The target is protein NrdI from Sphingobacterium.

Target sequence: MVYFNIIKTPLLMAVYYDTKTGNVRNFIKKLLAMASNMIAININDINEGDVLLPGHLITYTTGSGSVPVTTQYFRERNFQSVLSISASGNKNWGKNFSVSGDILAERYALFLVHKFEMTGFEEDVKKVLKDIFSIEECRSRIL

Starting binder sequence: MSELEELAIQLERLIIQIPMLGQHPEQSERLLRQARSFIRRAEEFLRRAPDDPEEARQYREALAELRRRLEEAERQ

Predicted complex (target, then binder):
């Protein structure tokens, strides 16, 4: 008889987000409404001495089609804490749609989970949650 | 952070990402390219005879595992 049942599901998952006009913040609200074992941390509220759990980064694309400076700075100072990237953007920008996600994925060898428009729809939230859970499951098997 | 610690973190990240490729074929070429480039750089770093031979052996074993996973992913 097995003495223990080991639950491999993470007890708490971290999402780090950057937001300027509220699009990502509203996406985060939808995300948290669908997942109770998750905390969301605005990267602009993090102090340089803070100890950070590994987590999943959700950012926006600047009007010029680039990575926000605050997002870039966060990733460079917290290399060990970023497991994946998702990005918000505007489809009216054509090839520059959510391009910050592509830039970060190429620059830092990060897995790109999802690119979504503005605040995202329910299916965008479900896609992000599905892939975040899959990544966390894979990570727990390695540990 | 030491160079070995950065290598270990990047190696773990790459190993985690490879199982995700089946659901994300659009990222397959980039991820495989990045993993191959990482292996080349990691092997060059490890040839410089790191301070701890047992630690170097462990990293070489993990790199071999990454290489095996890349070969499997390329066949799919």
């Amino acid at each position: 008889m097995v003495y223990f049942n080991i639950i491999k599901t993470p007890l708490l998952m971290a999402v780090y987000y950057d937001t300027k006009t509220g699009n990502v913040r509203n996406f985060i609200k939808k995300l948290l409404a669908m997942a109770s074992n998750m905390i969301a941390i605005n990267i602009n509220d993090i102090n340089e001495g803070d100890v950070l759990l590994p987590g999943h980064l959700i950012t926006y694309t600047t009007g010029s089609g680039s990575v926000p400076v605050t997002t870039q700075y966060f990733r460079e100072r917290n290399f060990q804490s970023v497991l994946s990237i998702s990005a918000s953007g505007n489809k009216n920008w054509g090839k520059n749609f959510s391009v910050s996600g592509d830039i970060l994925a190429e620059r830092y060898a990060l897995f790109l989970v999802h690119k979504f428009e503005m605040t995202g729809f329910e299916e965008d939230v479900k896609k992000v949650l599905k892939d975040i859970f899959s990544i966390e499951e894979c990570r727990s098997r390695i540990l | 952070m030491s160079e070995l610690e950065e290598l270990a973190i990047q190696l773990e990240r790459l190993i985690i990402q490879i199982p995700m490729l089946g659901q994300h074929p659009e990222q397959s070429e980039r991820l495989l390219r990045q993993a191959r480039s990482f292996i080349r750089r990691a092997e060059e770093f490890l040839r410089r005879a790191p301070d701890d031979p047992e630690e170097a052996r462990q990293y070489r074993e993990a790199l071999a595992e990454l290489r095996r996973r890349l070969e499997e992913a390329e066949r799919q």

All structures and binding outcomes here are computational estimates, and none has been measured.

## H24A

With H24A in the binder, is binding tightened or loosened? Greatly loosened, the prediction says. In the starting design, our first baseline, loop residue H24 rests on the target's F111 and hydrogen-bonds to its K127 and D131. The variant has no reliable bound structure, plausibly because alanine lacks both the ring and its hydrogen-bonding nitrogens.

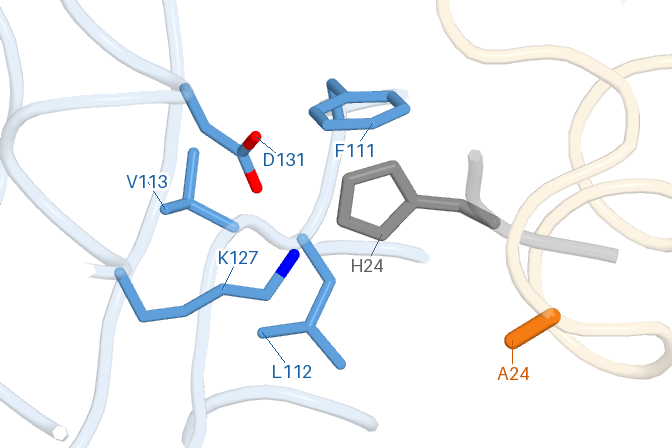
H24A is overlaid on the baseline pose near target F111, K127 and D131, with the old side chain gray, the new one orange and target residues blue. In every panel, a dashed line is a polar contact in that particular model; the discussion ignores those that don't recur across predictions.

## Q34N

Is Q34N better, worse or the same as the baseline? Worse, as modelled. On binder helix 2, Q34 hydrogen-bonds to the target backbone at A105 and E106 and touches A109. Asparagine keeps the amide but may be too short to reach, and the variant's placement is uncertain.

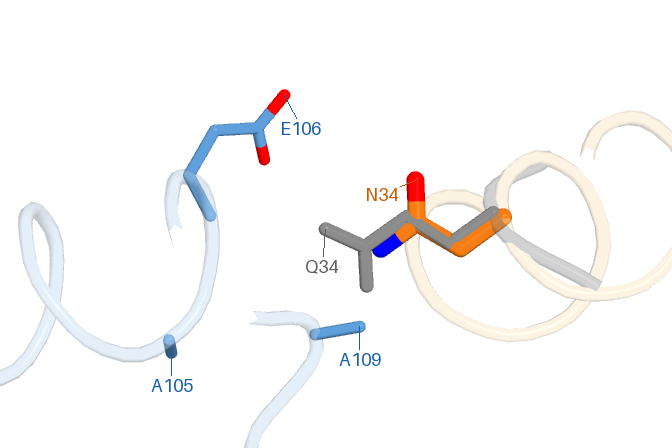
Q34N is shown with target A105, E106 and A109.

## R13A

Does R13A improve binding, or is it a liability? It is a predicted liability. R13, on binder helix 1, lies against target L83. No convincing complex emerges with alanine, which suggests that this position needs more than a methyl group.

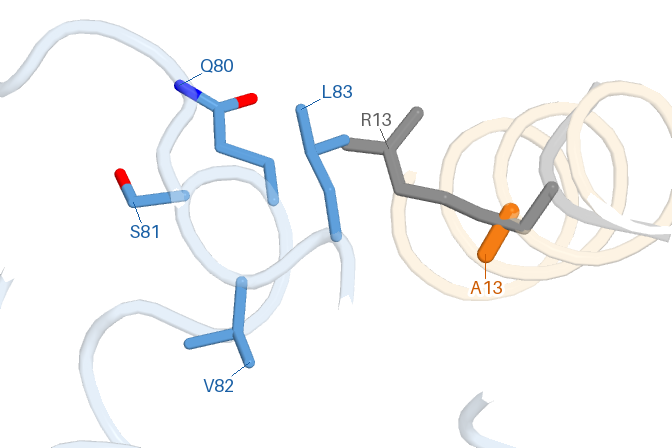
R13A is shown with target Q80, S81, V82 and L83.

## M1R/I9S/Q27E/R30E

Would M1R/I9S/Q27E/R30E strengthen the binder's grip? No, the computed grip is far weaker. Binder M1 and I9 both touch target F79, while binder Q27 and R30 hydrogen-bond to the target backbone. Losing nonpolar surface and hydrogen-bond donors may explain why the variant cannot be placed reliably, but no single swap can be blamed.

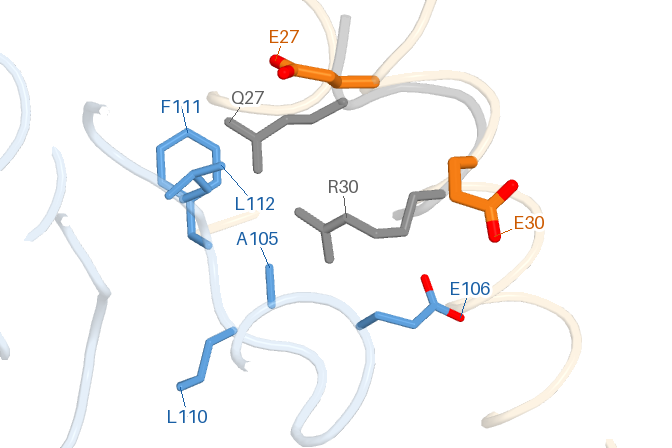
Q27E and R30E are overlaid on the baseline pose near target A105, E106, L110, F111 and L112.

## M20Q

Does M20Q make the binder bind better? No, it is expected to bind worse. M20, on binder helix 1, nestles against target F111, S134 and I135. The variant sits differently, and its glutamine finds no lasting partner. A polar amide probably suits this largely nonpolar patch poorly.

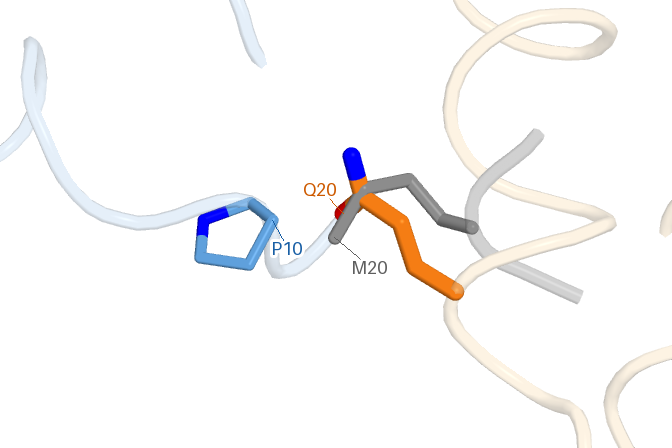
M20Q is shown near target P10, with the old binder overlaid on the new pose.

## E6Q/I16L/M20H/R33M

Is binding gained or reduced with E6Q/I16L/M20H/R33M? Sharply reduced, by prediction. The swaps alter binder I16, which meets target R139 and I142, along with M20 and the peripheral E6. They also remove the charge behind binder R33's salt bridge to target E106. No dependable structure results, and the effects cannot be separated.

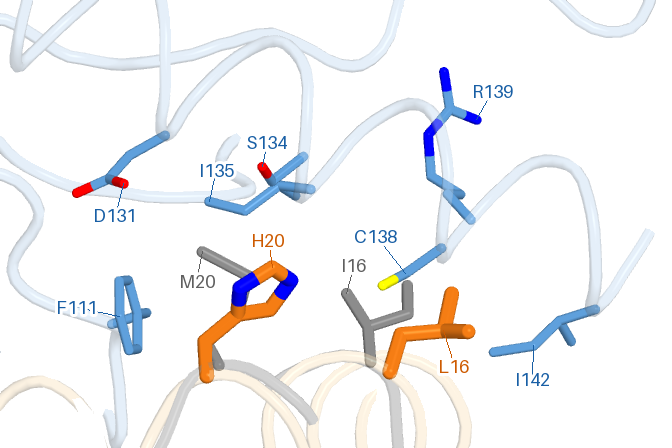
M20H and I16L are overlaid on the baseline pose near target F111, I135, R139 and I142.

## Q10M/Q17F/Q27Y

With Q10M/Q17F/Q27Y, is binding tightened or loosened? Much loosened in the model, which finds no clear binding position. Binder Q10 only grazes the target, but Q17 and Q27 hydrogen-bond to its backbone at A109 and L112, respectively. Aromatic rings may break those bonds or crowd the interface.

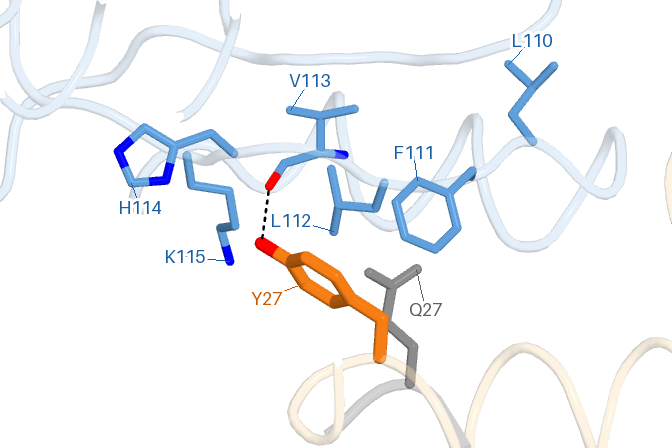
Q27Y is shown with target residues L110 through K115.

## L31N

Is L31N better, worse or the same for binding? Far worse, as computed. L31, on binder helix 2, leans on target F111, and the variant has no trustworthy docked arrangement. Asparagine likely makes a poor substitute for hydrocarbon against that ring.

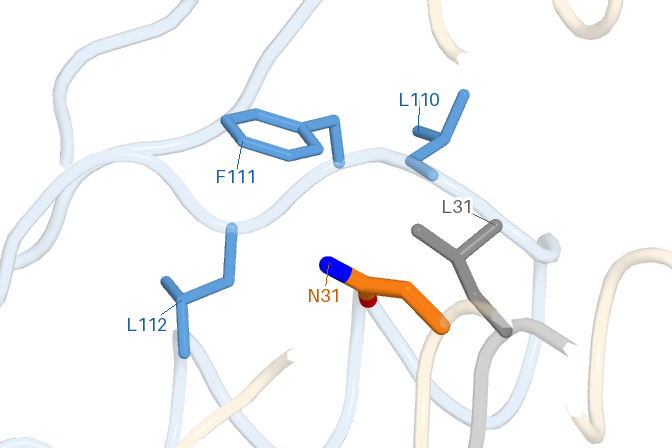
L31N is shown with target L110, F111 and L112.

## R13I

Does R13I improve binding, or is it a liability? It improves predicted binding and joins the baseline. Where arginine meets target L83, isoleucine meets target I6, and binder M20 gains contact with target C138. Since alanine fares worse here, the benefit seems to come from nonpolar bulk rather than simply from removing charge.

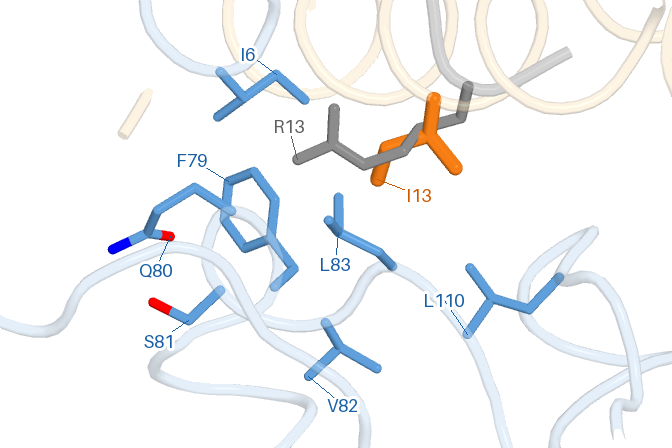
R13I is shown with target I6, F79, L83 and L110.

## Q34H

Would Q34H strengthen the grip? No, the modelled grip weakens greatly. In the new baseline, binder Q34 bonds to the backbone of target E106 and touches target A109. The stiffer histidine may fit poorly in these surroundings, though the complex is too uncertain to show how.

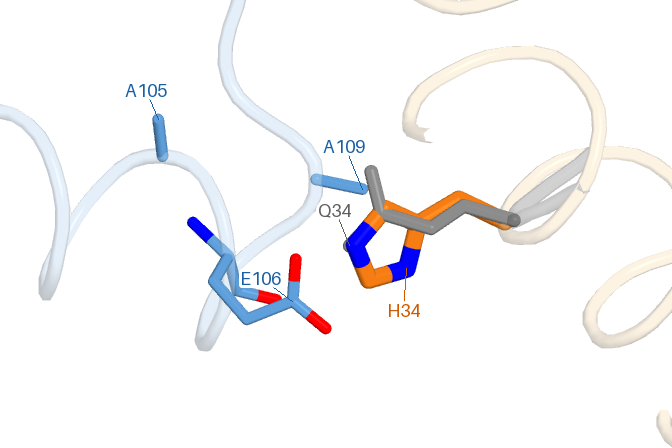
Q34H is shown with target A105, E106 and A109.

## E12Y/R30Y/Q34H

Does E12Y/R30Y/Q34H make the binder bind better? No, predicted binding is far worse. All three original residues hydrogen-bond to the target backbone: binder E12 at F4 and N5, binder R30 at A105 and L110, and binder Q34 at E106. Rings may fail to reproduce those bonds, and no credible complex emerges.

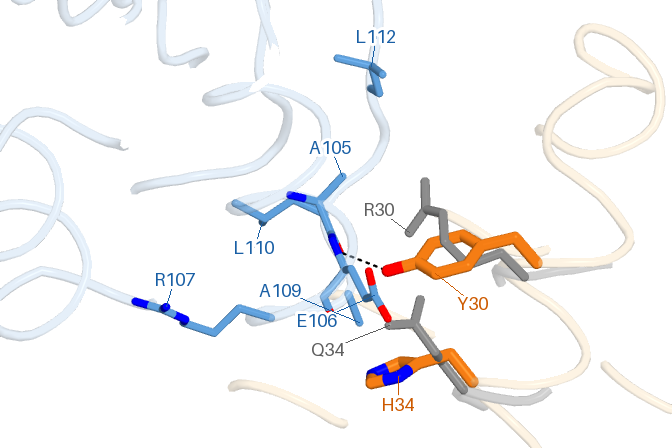
R30Y and Q34H are shown with target A105, E106, A109 and L110.

## Q10E/I16L/Q34H

Is binding gained or reduced with Q10E/I16L/Q34H? Heavily reduced in the calculation, with no settled placement. In the baseline, binder Q10 brushes target R75 and Y108, and binder I16 meets target R139 and I142. Q34H, already costly alone, could account for the loss.

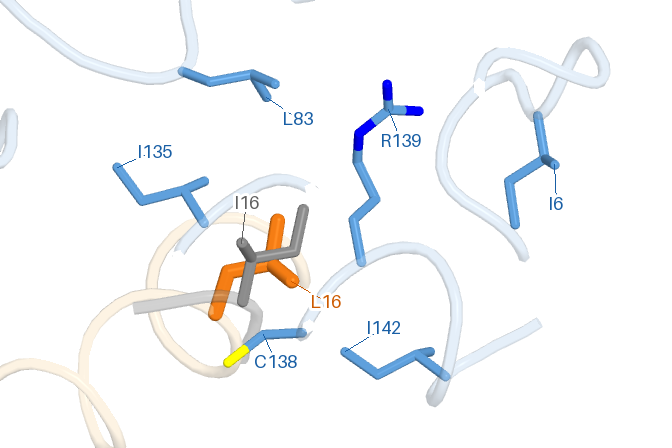
I16L is shown with target I135, C138, R139 and I142.

## S28A

With S28A, is binding tightened or loosened? Seemingly neither, by prediction, so the baseline keeps serine. Neither side chain at this helix 2 position holds a target contact. Binder I16 and M20 shift some of their contacts, to no evident net effect.

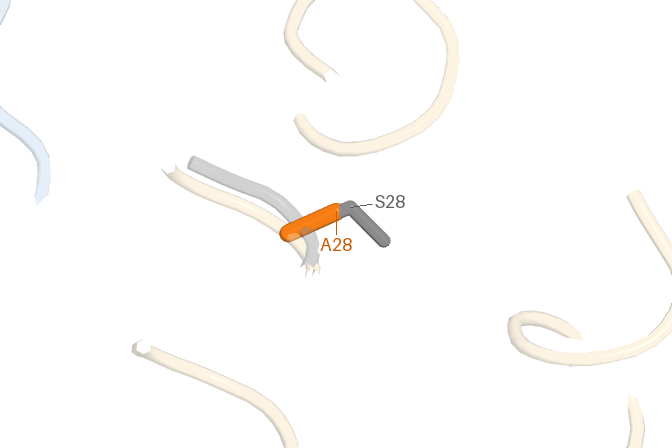
S28A is shown with no target residue near enough to draw.

## E6R/M20Y/R33M/E65L

Is E6R/M20Y/R33M/E65L better, worse or the same as the baseline? Worse, as predicted. Binder Y20 keeps much of methionine's packing and hydrogen-bonds to target D131. Binder R6 pairs with target E76 but approaches the like-charged target R75.

Meanwhile, binder position 33 loses its salt bridge to target E106, although binder R30 forms one. Binder position 65 lets go of target M1, and binder Q17 of target F111. The losses and repulsion may outweigh the gains.

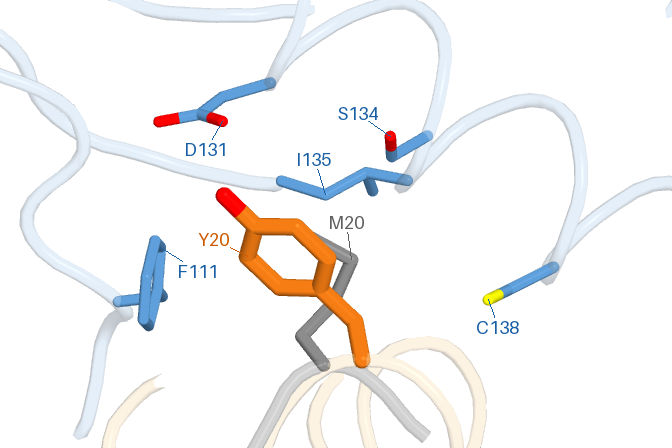
M20Y is shown with target F111, D131, S134, I135 and C138.

## E6L/Q10W/A62P

Does E6L/Q10W/A62P improve binding, or is it a liability? It is a large predicted liability, leaving the binding position unresolved. Binder E6 rests on target F79, while binder Q10 makes only glancing contact and A62 has no regular partner. Tryptophan could crowd the interface, or proline could disturb binder helix 3.

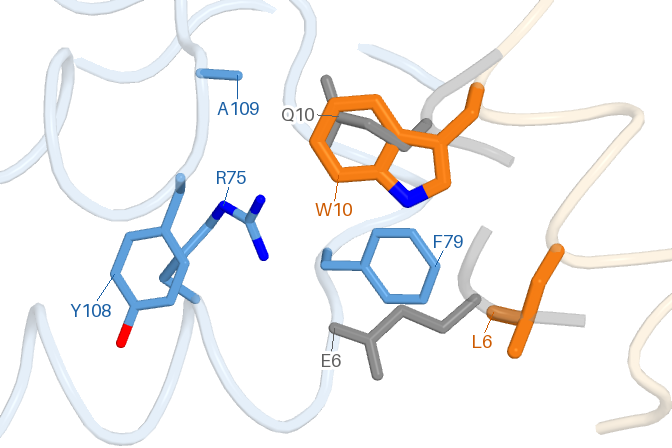
Q10W and E6L are shown with target R75, F79, Y108 and A109.

## I16L/L31V/Q34H/S37E

Would I16L/L31V/Q34H/S37E strengthen the grip? Yes, computed binding strengthens, and all four swaps enter the baseline. Binder L16 adds contact with target C138, which binder P19 and M20 give up. Binder H34 keeps the backbone bond to target E106 and also lies against that residue. Binder V31 only skims target F111, and E37 on the binder has no stable partner.

Every earlier variant containing Q34H fares badly, including one with I16L, so context appears to matter. Perhaps the smaller valine makes room for histidine one turn away, but no variant isolates this.

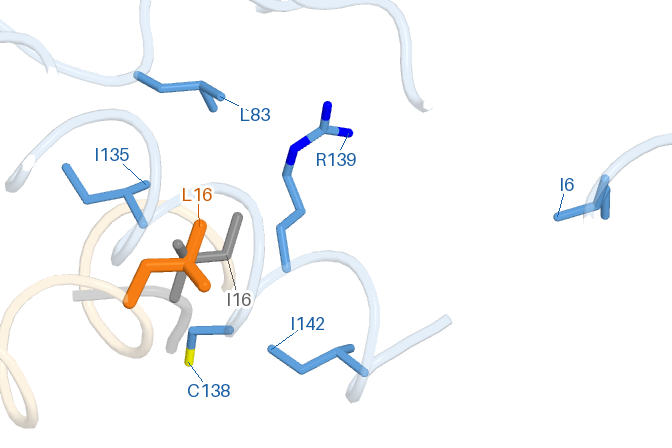
I16L is shown with target I135, C138, R139 and I142.

## I15A/F38P/E55K

Does I15A/F38P/E55K make the binder bind better? Yes, predicted binding goes up, and all three swaps are kept. Binder position 15 trades a faint touch on target I142 for packing against target Y3. Binder I13, L16 and P19 gain contacts with target L83, I135 and C138, respectively.

Alanine may let helix 1 settle closer, but it cannot take sole credit. Binder positions 38 and 55 have no persistent target partner before or after, so contacts leave their role unexplained.

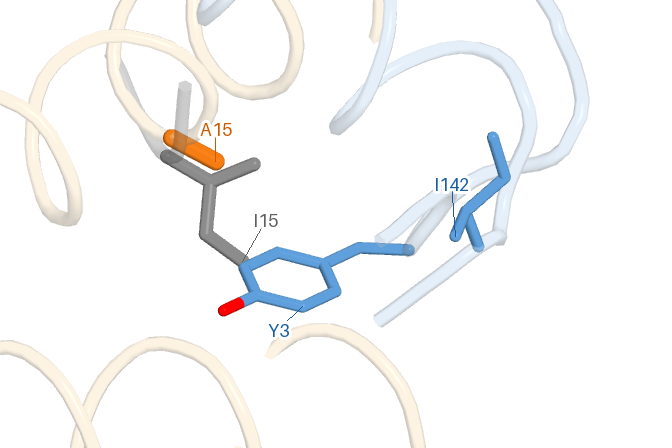
I15A is shown with target Y3 and I142.

## What the target wants

The best design carries R13I/I15A/I16L/L31V/Q34H/S37E/F38P/E55K and is predicted to bind far better than the start, with a confidently modelled interface.

Final binder sequence: MSELEELAIQLEILALQIPMLGQHPEQSERVLRHAREPIRRAEEFLRRAPDDPEKARQYREALAELRRRLEEAERQ

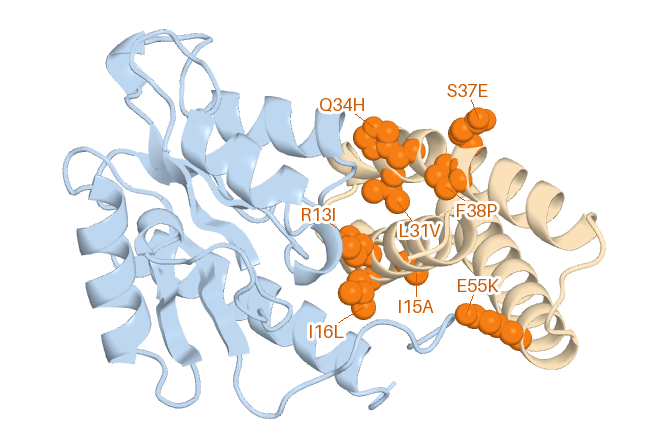
The final complex is shown with the target pale blue, the binder pale orange and side chains that differ from the start as orange spheres.

The predictions favor a nonpolar face on binder helix 1: isoleucine at 13 against target I7 and L83, an aliphatic residue at 16 against target I135, C138 and R139, and methionine at 20 against target F111. In the final model, a small residue at binder position 15 joins helix 3 in cradling target Y3, with target F4 also held between helices 1 and 3.

Around this face, they favor well-placed polar groups. Binder H24 bonds to target D131, binder Q17 and Q27 bond to the target backbone, and binder R33 pairs with target E106. Of these, only H24 is tested alone. Binder position 34 needs to reach the backbone of target E106, with glutamine or, alongside the swaps at 16, 31 and 37, histidine.

The predictions argue against alanine at binder positions 13 or 24, glutamine at 20, and asparagine at 31 or 34. Combinations that put large aromatics in place of the backbone-bonding residues at 12, 17, 27 or 30 also fare poorly.